# A nanobody against a bacterial TfoX N-terminal domain-containing protein, mutation by mutation

The starting design is a 116-residue nanobody (VHH) that sets its three binding loops, the CDRs, against a mostly helical face of a bacterial TfoX N-terminal domain-containing protein. All structures and binding changes described here are computed, not measured in the lab.

Target sequence: MAYDEEAAGRVRRCLSAIEGVTEIRMMGGLVFCVNGHMCCGVTGPALMVRVGPDRHAGALAEPSVRPLDIGGGRRPRAFVCVDPAGYADDAALAAWVGRGLAFVGSLAPKKTRQPKKRKPGTGG

Starting nanobody: QLQLVESGGGLVQAGGSMRLSCAASGTIDTYFLGWHRQAPGKQRELVAKILGEYTRYDDSVKGRFTISRDNTKNTVYLQMNSLKVEDTAVYYCAAISIFGRGSTYWGQGTQVTVSS

Structure prediction before any mutation:
């Protein structure tokens, strides 16, 4: 796997009281989605956090923070990477996860797997 | 062992406001914090929760209640506005340890009574 599994476990524990969390391999690591929105994740040793485009520049100015690079020169502007020193402390990790959750919580919920509710009523 | 003590409950008229406080015996930075309530004859239900900058509310209180925290005072708050008789309940502060054994700590509760 291309990500630190212990770090992923710590993130998973931060999300343990959050409903609608799914995990997917994406952007070169493990991504935690909340109600269909990418929230945060782990790539290699680094924490990925979706802080949103408005907070991106401010977050990059913080120590241990750098742009997320997902290969091919692609750098999603809503995400930052936090190096291990920046999330080694449990309070710091919880704060970073909370920033991702706060941004995702400001978004309209994505429609989950579209059940065929509008399928013409074949029901029985 | 995190200890939680609620205060600020009491009697209030419908349409009124009240602020609950929950003082913690230690730092709250690594806890998922919340307020729950239990009305007579009903099960305890989540009202609001907070982790860092993240907050979430039960639909019945959205726009009327606000959860907040002050990490320097190790205190979490519930500001309750536009109170309704249906909000009458015992309100409990809860803290879920994120990195410990997953233990949940509860306060003793504070009664909120909304009169018509």
């Amino acid at each position: 796997m291309a990500y630190d599994e212990e770090a992923a476990g710590r993130v998973r524990r931060c999300l343990s009281a959050i409903e609608g969390v799914t995990e997917i391999r994406m952007m070169g690591g493990l991504v935690f989605c909340v109600n269909g929105h990418m929230c945060c994740g782990v790539t290699g040793p680094a924490l990925m956090v979706r802080v949103g485009p408005d907070r991106h520049a401010g977050a990059l100015a913080e120590p241990s923070v750098r742009p997320l690079d997902i290969g091919g020169g692609r750098r999603p502007r809503a995400f930052v990477c936090v190096d291990p020193a920046g999330y080694a402390d449990d309070a710091a990790l919880a704060a970073w996860v909370g920033r991702g959750l706060a941004f995702v919580g400001s978004l309209a919920p994505k429609k989950t797997r579209q059940p065929k509710k509008r399928k013409p009523g074949t029901g029985g | 062992q995190l200890q939680l003590v609620e205060s600020g409950g009491g009697l209030v008229q419908a349409g009124g406001s009240m602020r609950l406080s929950c003082a913690a015996s230690g730092t709250i930075d690594t806890y998922f914090l919340g307020w729950h309530r239990q009305a007579p004859g009903k099960q305890r239900e989540l009202v609001a929760k907070i982790l860092g900058e993240y907050t979430r509310y039960d639909d019945s209180v959205k726009g009327r209640f606000t959860i907040s925290r002050d990490n320097t005072k190790n205190t979490v708050y519930l500001q309750m506005n536009s109170l309704k008789v249906e909000d009458t309940a015992v309100y409990y502060c809860a803290a879920i340890s994120i990195f410990g054994r997953g233990s949940t700590y509860w306060g003793q509760g504070t009664q909120v009574t909304v009169s018509s």

Residues are numbered sequentially along each chain, not by an antibody scheme. In CDR1, Thr30 rests on the target's Asp90 and Ala91, while Phe32 lies against Ala17 and Ile18 in a target loop. In CDR2, Lys49 hydrogen-bonds to the backbone of target Ala17, Glu53 forms a salt bridge with target Arg55, and Tyr54 leans on target Ile18 and Leu101. In CDR3, Ile98 meets target Arg13 and Cys14. Its neighbor Phe99 nestles among target Arg10, Cys14, Asp90 and Leu93 and makes a backbone hydrogen bond to Arg13.

## Round 1: S97T

The mutation modeled here is S97T, and it appears to leave binding essentially unaffected. Neither serine nor threonine at this CDR3 position keeps a lasting contact with the target, so the added methyl group presumably has little to act on. Ser97 stays.

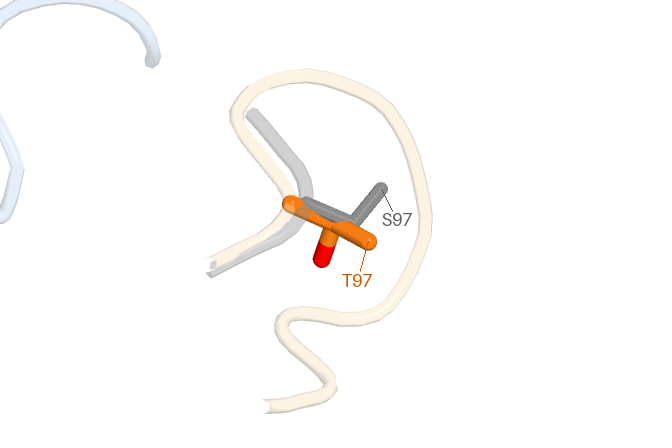
Close-up of S97T, with the old side chain gray and the new one orange; target residues, blue in these close-ups, are too distant to appear here. Only one of the repeated predictions is pictured each time, with dashes for its possible hydrogen bonds; the description keeps to bonds found in a majority of the models.

## Round 2: D29Q, Y54N and F99I

Relative to the best design so far, the combination of D29Q, Y54N and F99I probably binds far worse. The variant cannot be placed reliably on the target, so only the old contacts can be read. Binder Asp29 merely grazes target Ala91 and Ala94, whereas Tyr54 and Phe99 press aromatic rings against the target. Losing those rings is a plausible cause, but the three mutations cannot be separated. None is kept.

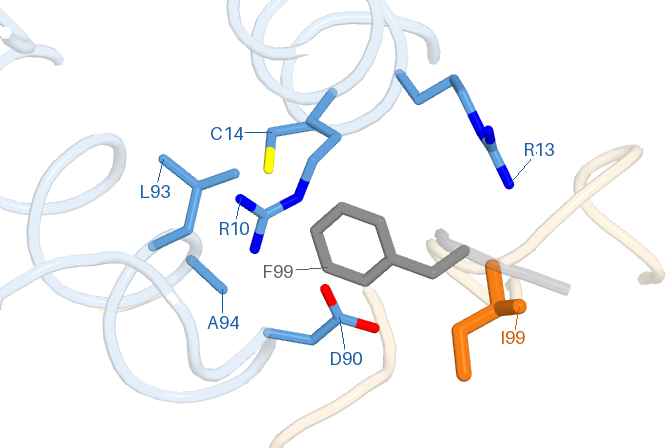
F99I, laid onto the earlier design's pose, with target Arg10, Cys14, Asp90 and Leu93.

## Round 3: E53Y, R56Y and F99K

With E53Y, R56Y and F99K, the predicted affinity falls sharply. No dependable binding arrangement emerges. E53Y removes the charge that pairs with target Arg55, and F99K exchanges a packed ring for a flexible, positive chain. Binder Arg56 has no stable target contact to lose. Either interface change could be costly, and the whole set is dropped.

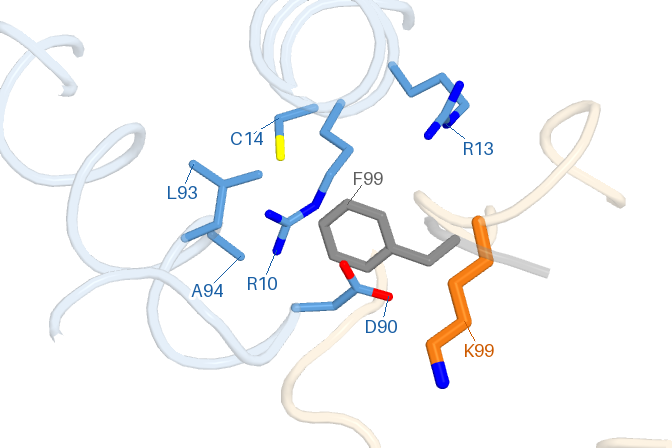
F99K among target Arg10, Arg13, Cys14, Asp90 and Leu93.

## Round 4: Y54I

Y54I is predicted to be a large setback. The tyrosine lies against target Ile18 and Leu101, and with isoleucine the nanobody's position becomes uncertain. Because this mutation comes alone, the loss belongs to position 54. Isoleucine is hydrophobic too, which suggests that this patch needs the reach or flat face of the ring. Tyr54 is retained.

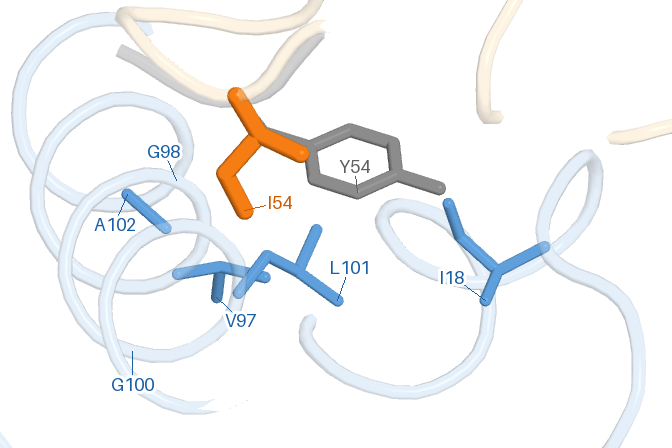
Y54I, laid onto the earlier design's pose, with target Ile18, Gly98, Leu101 and Ala102.

## Round 5: L51V

Following L51V, computed affinity is roughly maintained relative to the best design so far. Binder Leu51 only brushes target Cys14, Ala94, Gly98 and Leu101, while valine settles against Ile18 and Leu101. Nearby contacts shift as well: binder Phe32 trades target Ile18 for Cys14, and binder Phe99 gains packing against target Arg13. The rearrangement brings no clear advantage, so Leu51 stays.

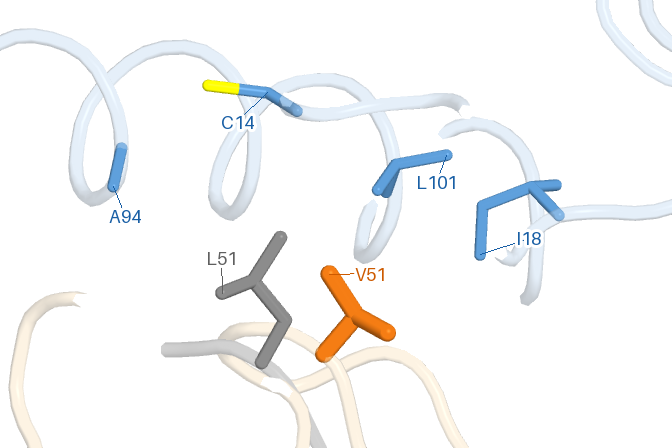
L51V beside target Cys14, Ile18, Ala94 and Leu101.

## Round 6: Y54V, I98V and F99Q

The mutant carrying Y54V, I98V and F99Q is expected to bind far less avidly than the best design so far. It has no trustworthy placement on the target. All three side chains shrink, probably weakening the packing around target Leu101 and Cys14 together. Round 4 makes Y54V a suspect without clearing the other two, and all are discarded.

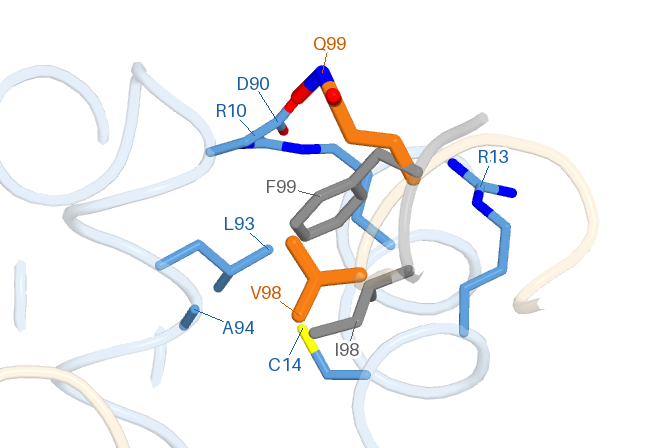
F99Q and I98V with target Arg10, Arg13, Cys14, Asp90 and Leu93.

## Round 7: L51I

Modeled on its own, L51I appears to impair binding severely. Leucine touches the target only lightly, yet its isomer leaves the complex without a well-defined arrangement. Branching near the backbone cannot be the whole reason, since valine branches there too and is tolerated. The contacts do not explain this result. The starting design remains the best so far.

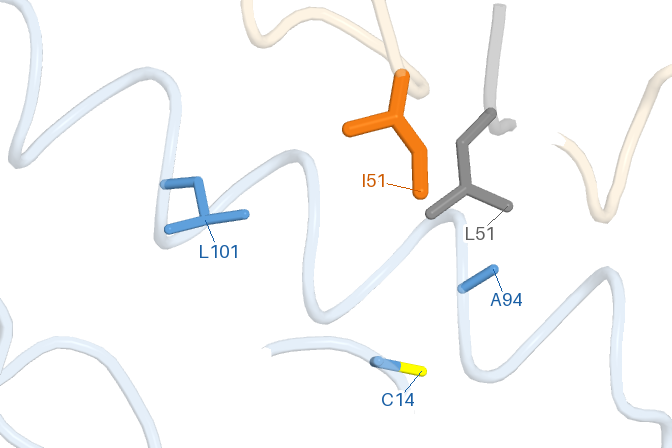
L51I next to target Cys14, Ala94 and Leu101.

## Round 8: F99R

Relative to the best design so far, F99R is predicted to bind better. The binder's new arginine gives up phenylalanine's contacts with target Arg10, Arg13, Cys14 and Leu93, but stays against Asp90 and forms a salt bridge with it. Binder Ile98 also picks up target Ala94.

The likely lesson is that a well-placed charge pair can outweigh broader packing: arginine's long chain ends in a positive group well suited to a carboxylate. F99R is carried forward.

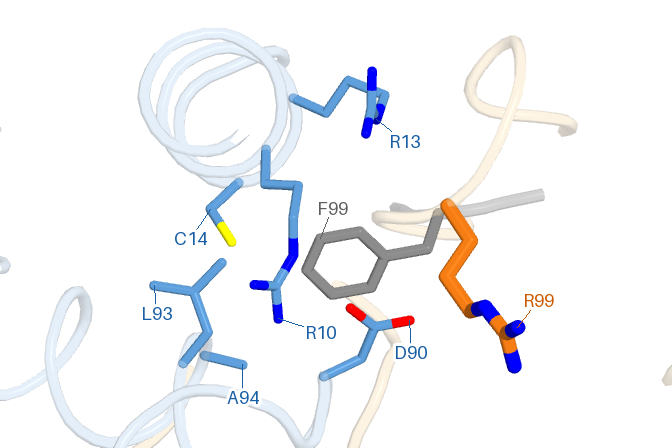
F99R with target Arg10, Cys14, Asp90, Leu93 and Ala94.

## Round 9: I98L, R99F and S103G

With I98L, R99F and S103G, the predicted affinity rises substantially. Binder Leu98 sits against target Cys14, where isoleucine touched both Cys14 and Ala94. The restored Phe99 loses the salt bridge but again lies among target Arg10, Cys14, Asp90 and Leu93. Binder position 103 has no persistent target contact as either serine or glycine.

Since R99F undoes round 8, this variant differs from the start only by I98L and S103G. That pair accounts for its advantage over the start, though neither can be credited alone, and the contacts offer no clear explanation. Leucine might fit better, or glycine might let CDR3 relax. Nor does this show that phenylalanine beats arginine in the new setting. The variant becomes the best design so far.

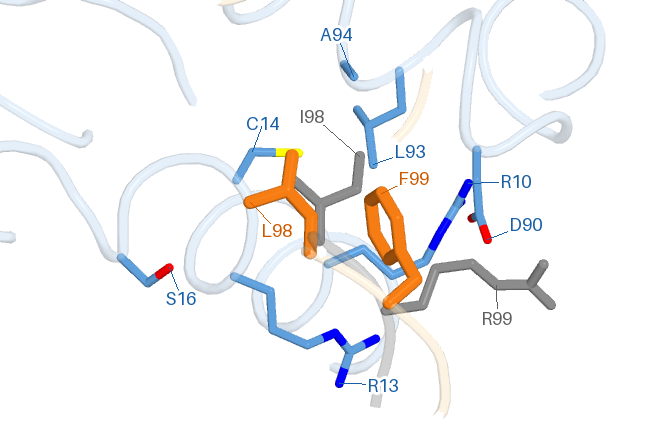
R99F and I98L with target Arg10, Cys14, Asp90, Leu93 and Ala94.

## Round 10: L51I

In the new background, L51I is predicted to be a major setback. Binder Leu51 now skims target Cys14, Ala94, Val97, Gly98 and Leu101, and isoleucine again leaves the nanobody without a reliable position. The repeat shows that a lightly contacting residue can still be sensitive to shape, perhaps because it helps to position CDR2. Leu51 is kept.

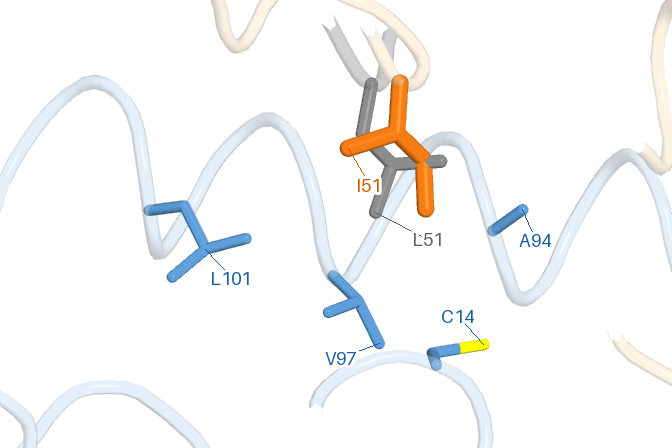
L51I near target Cys14, Ala94, Val97 and Leu101.

## Round 11: D29E, K49N and E53R

Following D29E, K49N and E53R, computed affinity decreases steeply from that of the best design so far. Beforehand, binder Asp29 rests on target Ala91, Lys49 bonds to the backbone of target Ala17, and Glu53 pairs with target Arg55 while lying against target Arg99. The mutant's contacts are too uncertain to read.

E53R would put a positive charge beside those arginines, and the shorter asparagine may fall short of Ala17. Both are reasonable inferences, but neither is isolated here. The set is rejected.

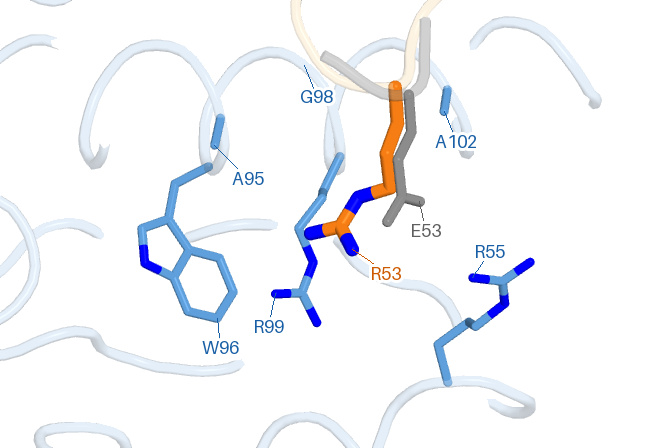
E53R, laid onto the earlier design's pose, with target Arg55, Gly98 and Arg99.

## Round 12: E53Y

The E53Y mutant should, by prediction, bind far less avidly than the best design so far. Tyrosine still lies against target Arg99, but the salt bridge to target Arg55 is gone. This points to the negative charge as glutamate's main contribution, one that a neutral ring apparently cannot replace. Glu53 stays.

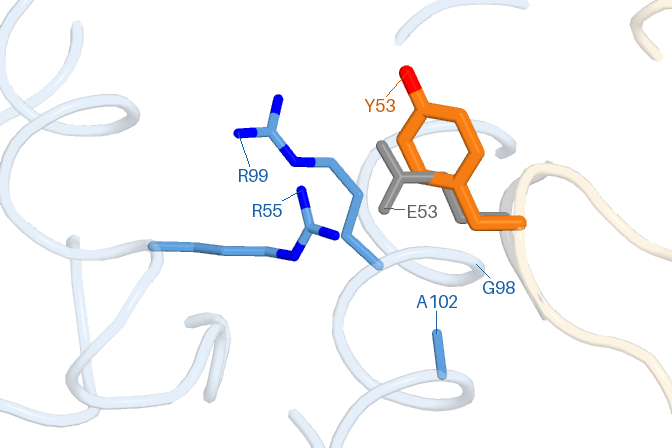
E53Y with target Arg55, Gly98, Arg99 and Ala102.

## Round 13: L98F

The change modeled in this case is L98F, and it appears to impair binding greatly. Phenylalanine keeps leucine's contact with target Cys14, adds packing against Arg13 and Ala17, and makes a backbone hydrogen bond to Arg13. These contacts do not account for the loss, a reminder that touching more of the target need not help. The bulkier ring may strain the fit of CDR3. Leu98 is retained.

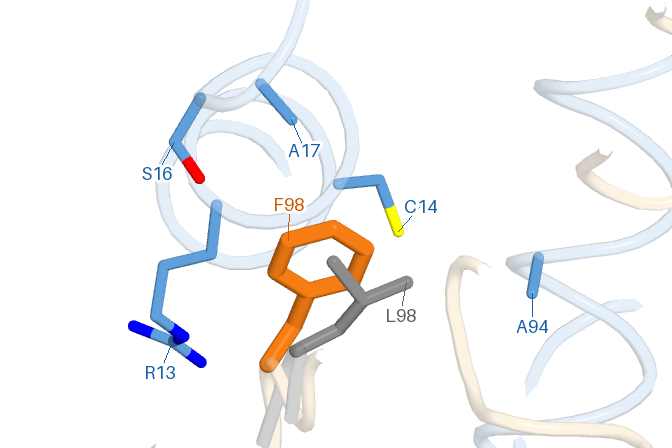
L98F beside target Arg13, Cys14, Ser16 and Ala17.

## Round 14: D29S, L98I and G100P

Relative to the best design so far, the variant with D29S, L98I and G100P is expected to bind far worse. No convincing complex emerges. The mutations alter the binder residues touching target Ala91 and Cys14, and replace Gly100, which has no regular target contact. Proline restricts the backbone where glycine frees it, so CDR3 may be distorted, although the return to Ile98 or the loss of Asp29 could also contribute. None is carried forward.

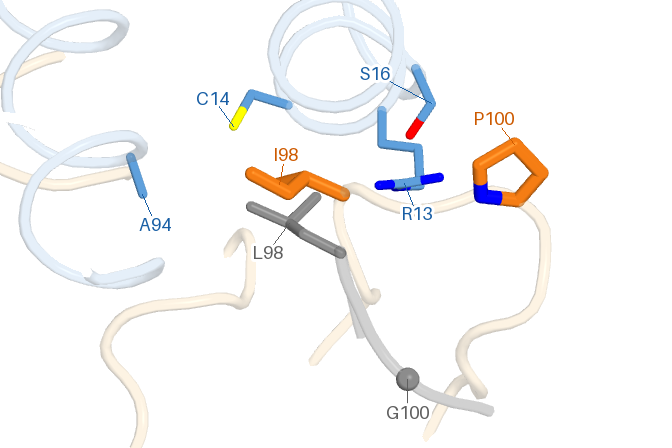
L98I and G100P, laid onto the earlier design's pose, with target Arg13, Cys14, Ser16 and Ala94.

## Round 15: D29L

With D29L, the predicted affinity stays about where it was. Leucine rests on target Ala91 just as aspartate does. When an acidic and a hydrophobic side chain serve equally well, the contact probably depends little on charge. Asp29 remains.

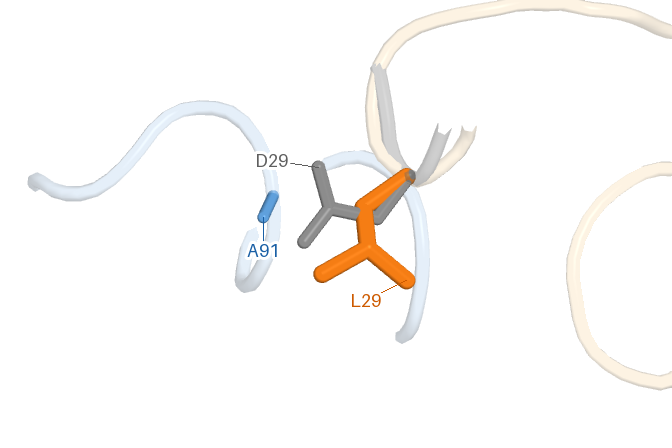
D29L next to target Ala91.

## Round 16: Y54L

Y54L is likely a large setback for modeled binding. Binder Tyr54 spans target Ile18, Gly98, Leu101 and Ala102, whereas the leucine variant cannot be positioned with confidence. Glycine and alanine leave a shallow surface on a helix, which a broad ring plausibly covers better than a shorter, branched chain. That reading also fits the isoleucine, valine and asparagine variants, though a role for the hydroxyl remains untested. Tyr54 is kept.

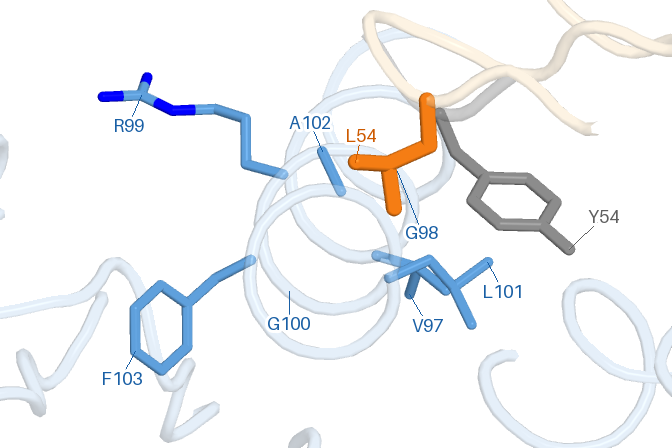
Y54L, laid onto the earlier design's pose, with target Val97, Gly98, Leu101 and Ala102.

## The best design overall

The best design is the one from round 9, which differs from the start by I98L and S103G. It is predicted to bind far better than the starting nanobody, and its interface is modeled with confidence.

Final sequence: QLQLVESGGGLVQAGGSMRLSCAASGTIDTYFLGWHRQAPGKQRELVAKILGEYTRYDDSVKGRFTISRDNTKNTVYLQMNSLKVEDTAVYYCAAISLFGRGGTYWGQGTQVTVSS

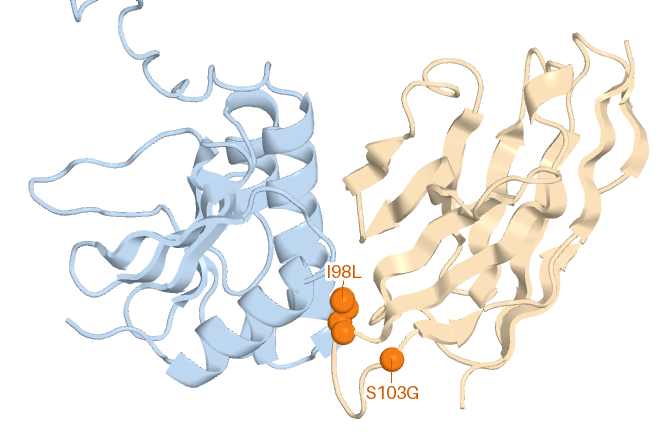
The whole final complex, with the target pale blue, the binder pale orange, and the residues changed by I98L and S103G as orange spheres.

## What this target wants from a binder

In CDR2, the predictions favor tyrosine at position 54, covering target Ile18 and the helix around Leu101, and a negative charge at position 53, facing target Arg55. Position 51 accepts leucine or, at least in the starting background, valine.

In CDR3, they favor leucine at 98 against target Cys14, together with glycine at 103. Position 99 can work through phenylalanine packed between target Cys14 and Leu93, or through arginine paired with target Asp90. Arginine does better in the starting background but is untested alongside Leu98 and Gly103.

Binder Thr30, Phe32 and Lys49 complete the interface, though none is varied alone, and positions 29 and 97 tolerate the single substitutions tried. The changes to avoid, on these predictions, are an aliphatic side chain at 54, loss of the acid at 53, isoleucine at 51 and phenylalanine at 98.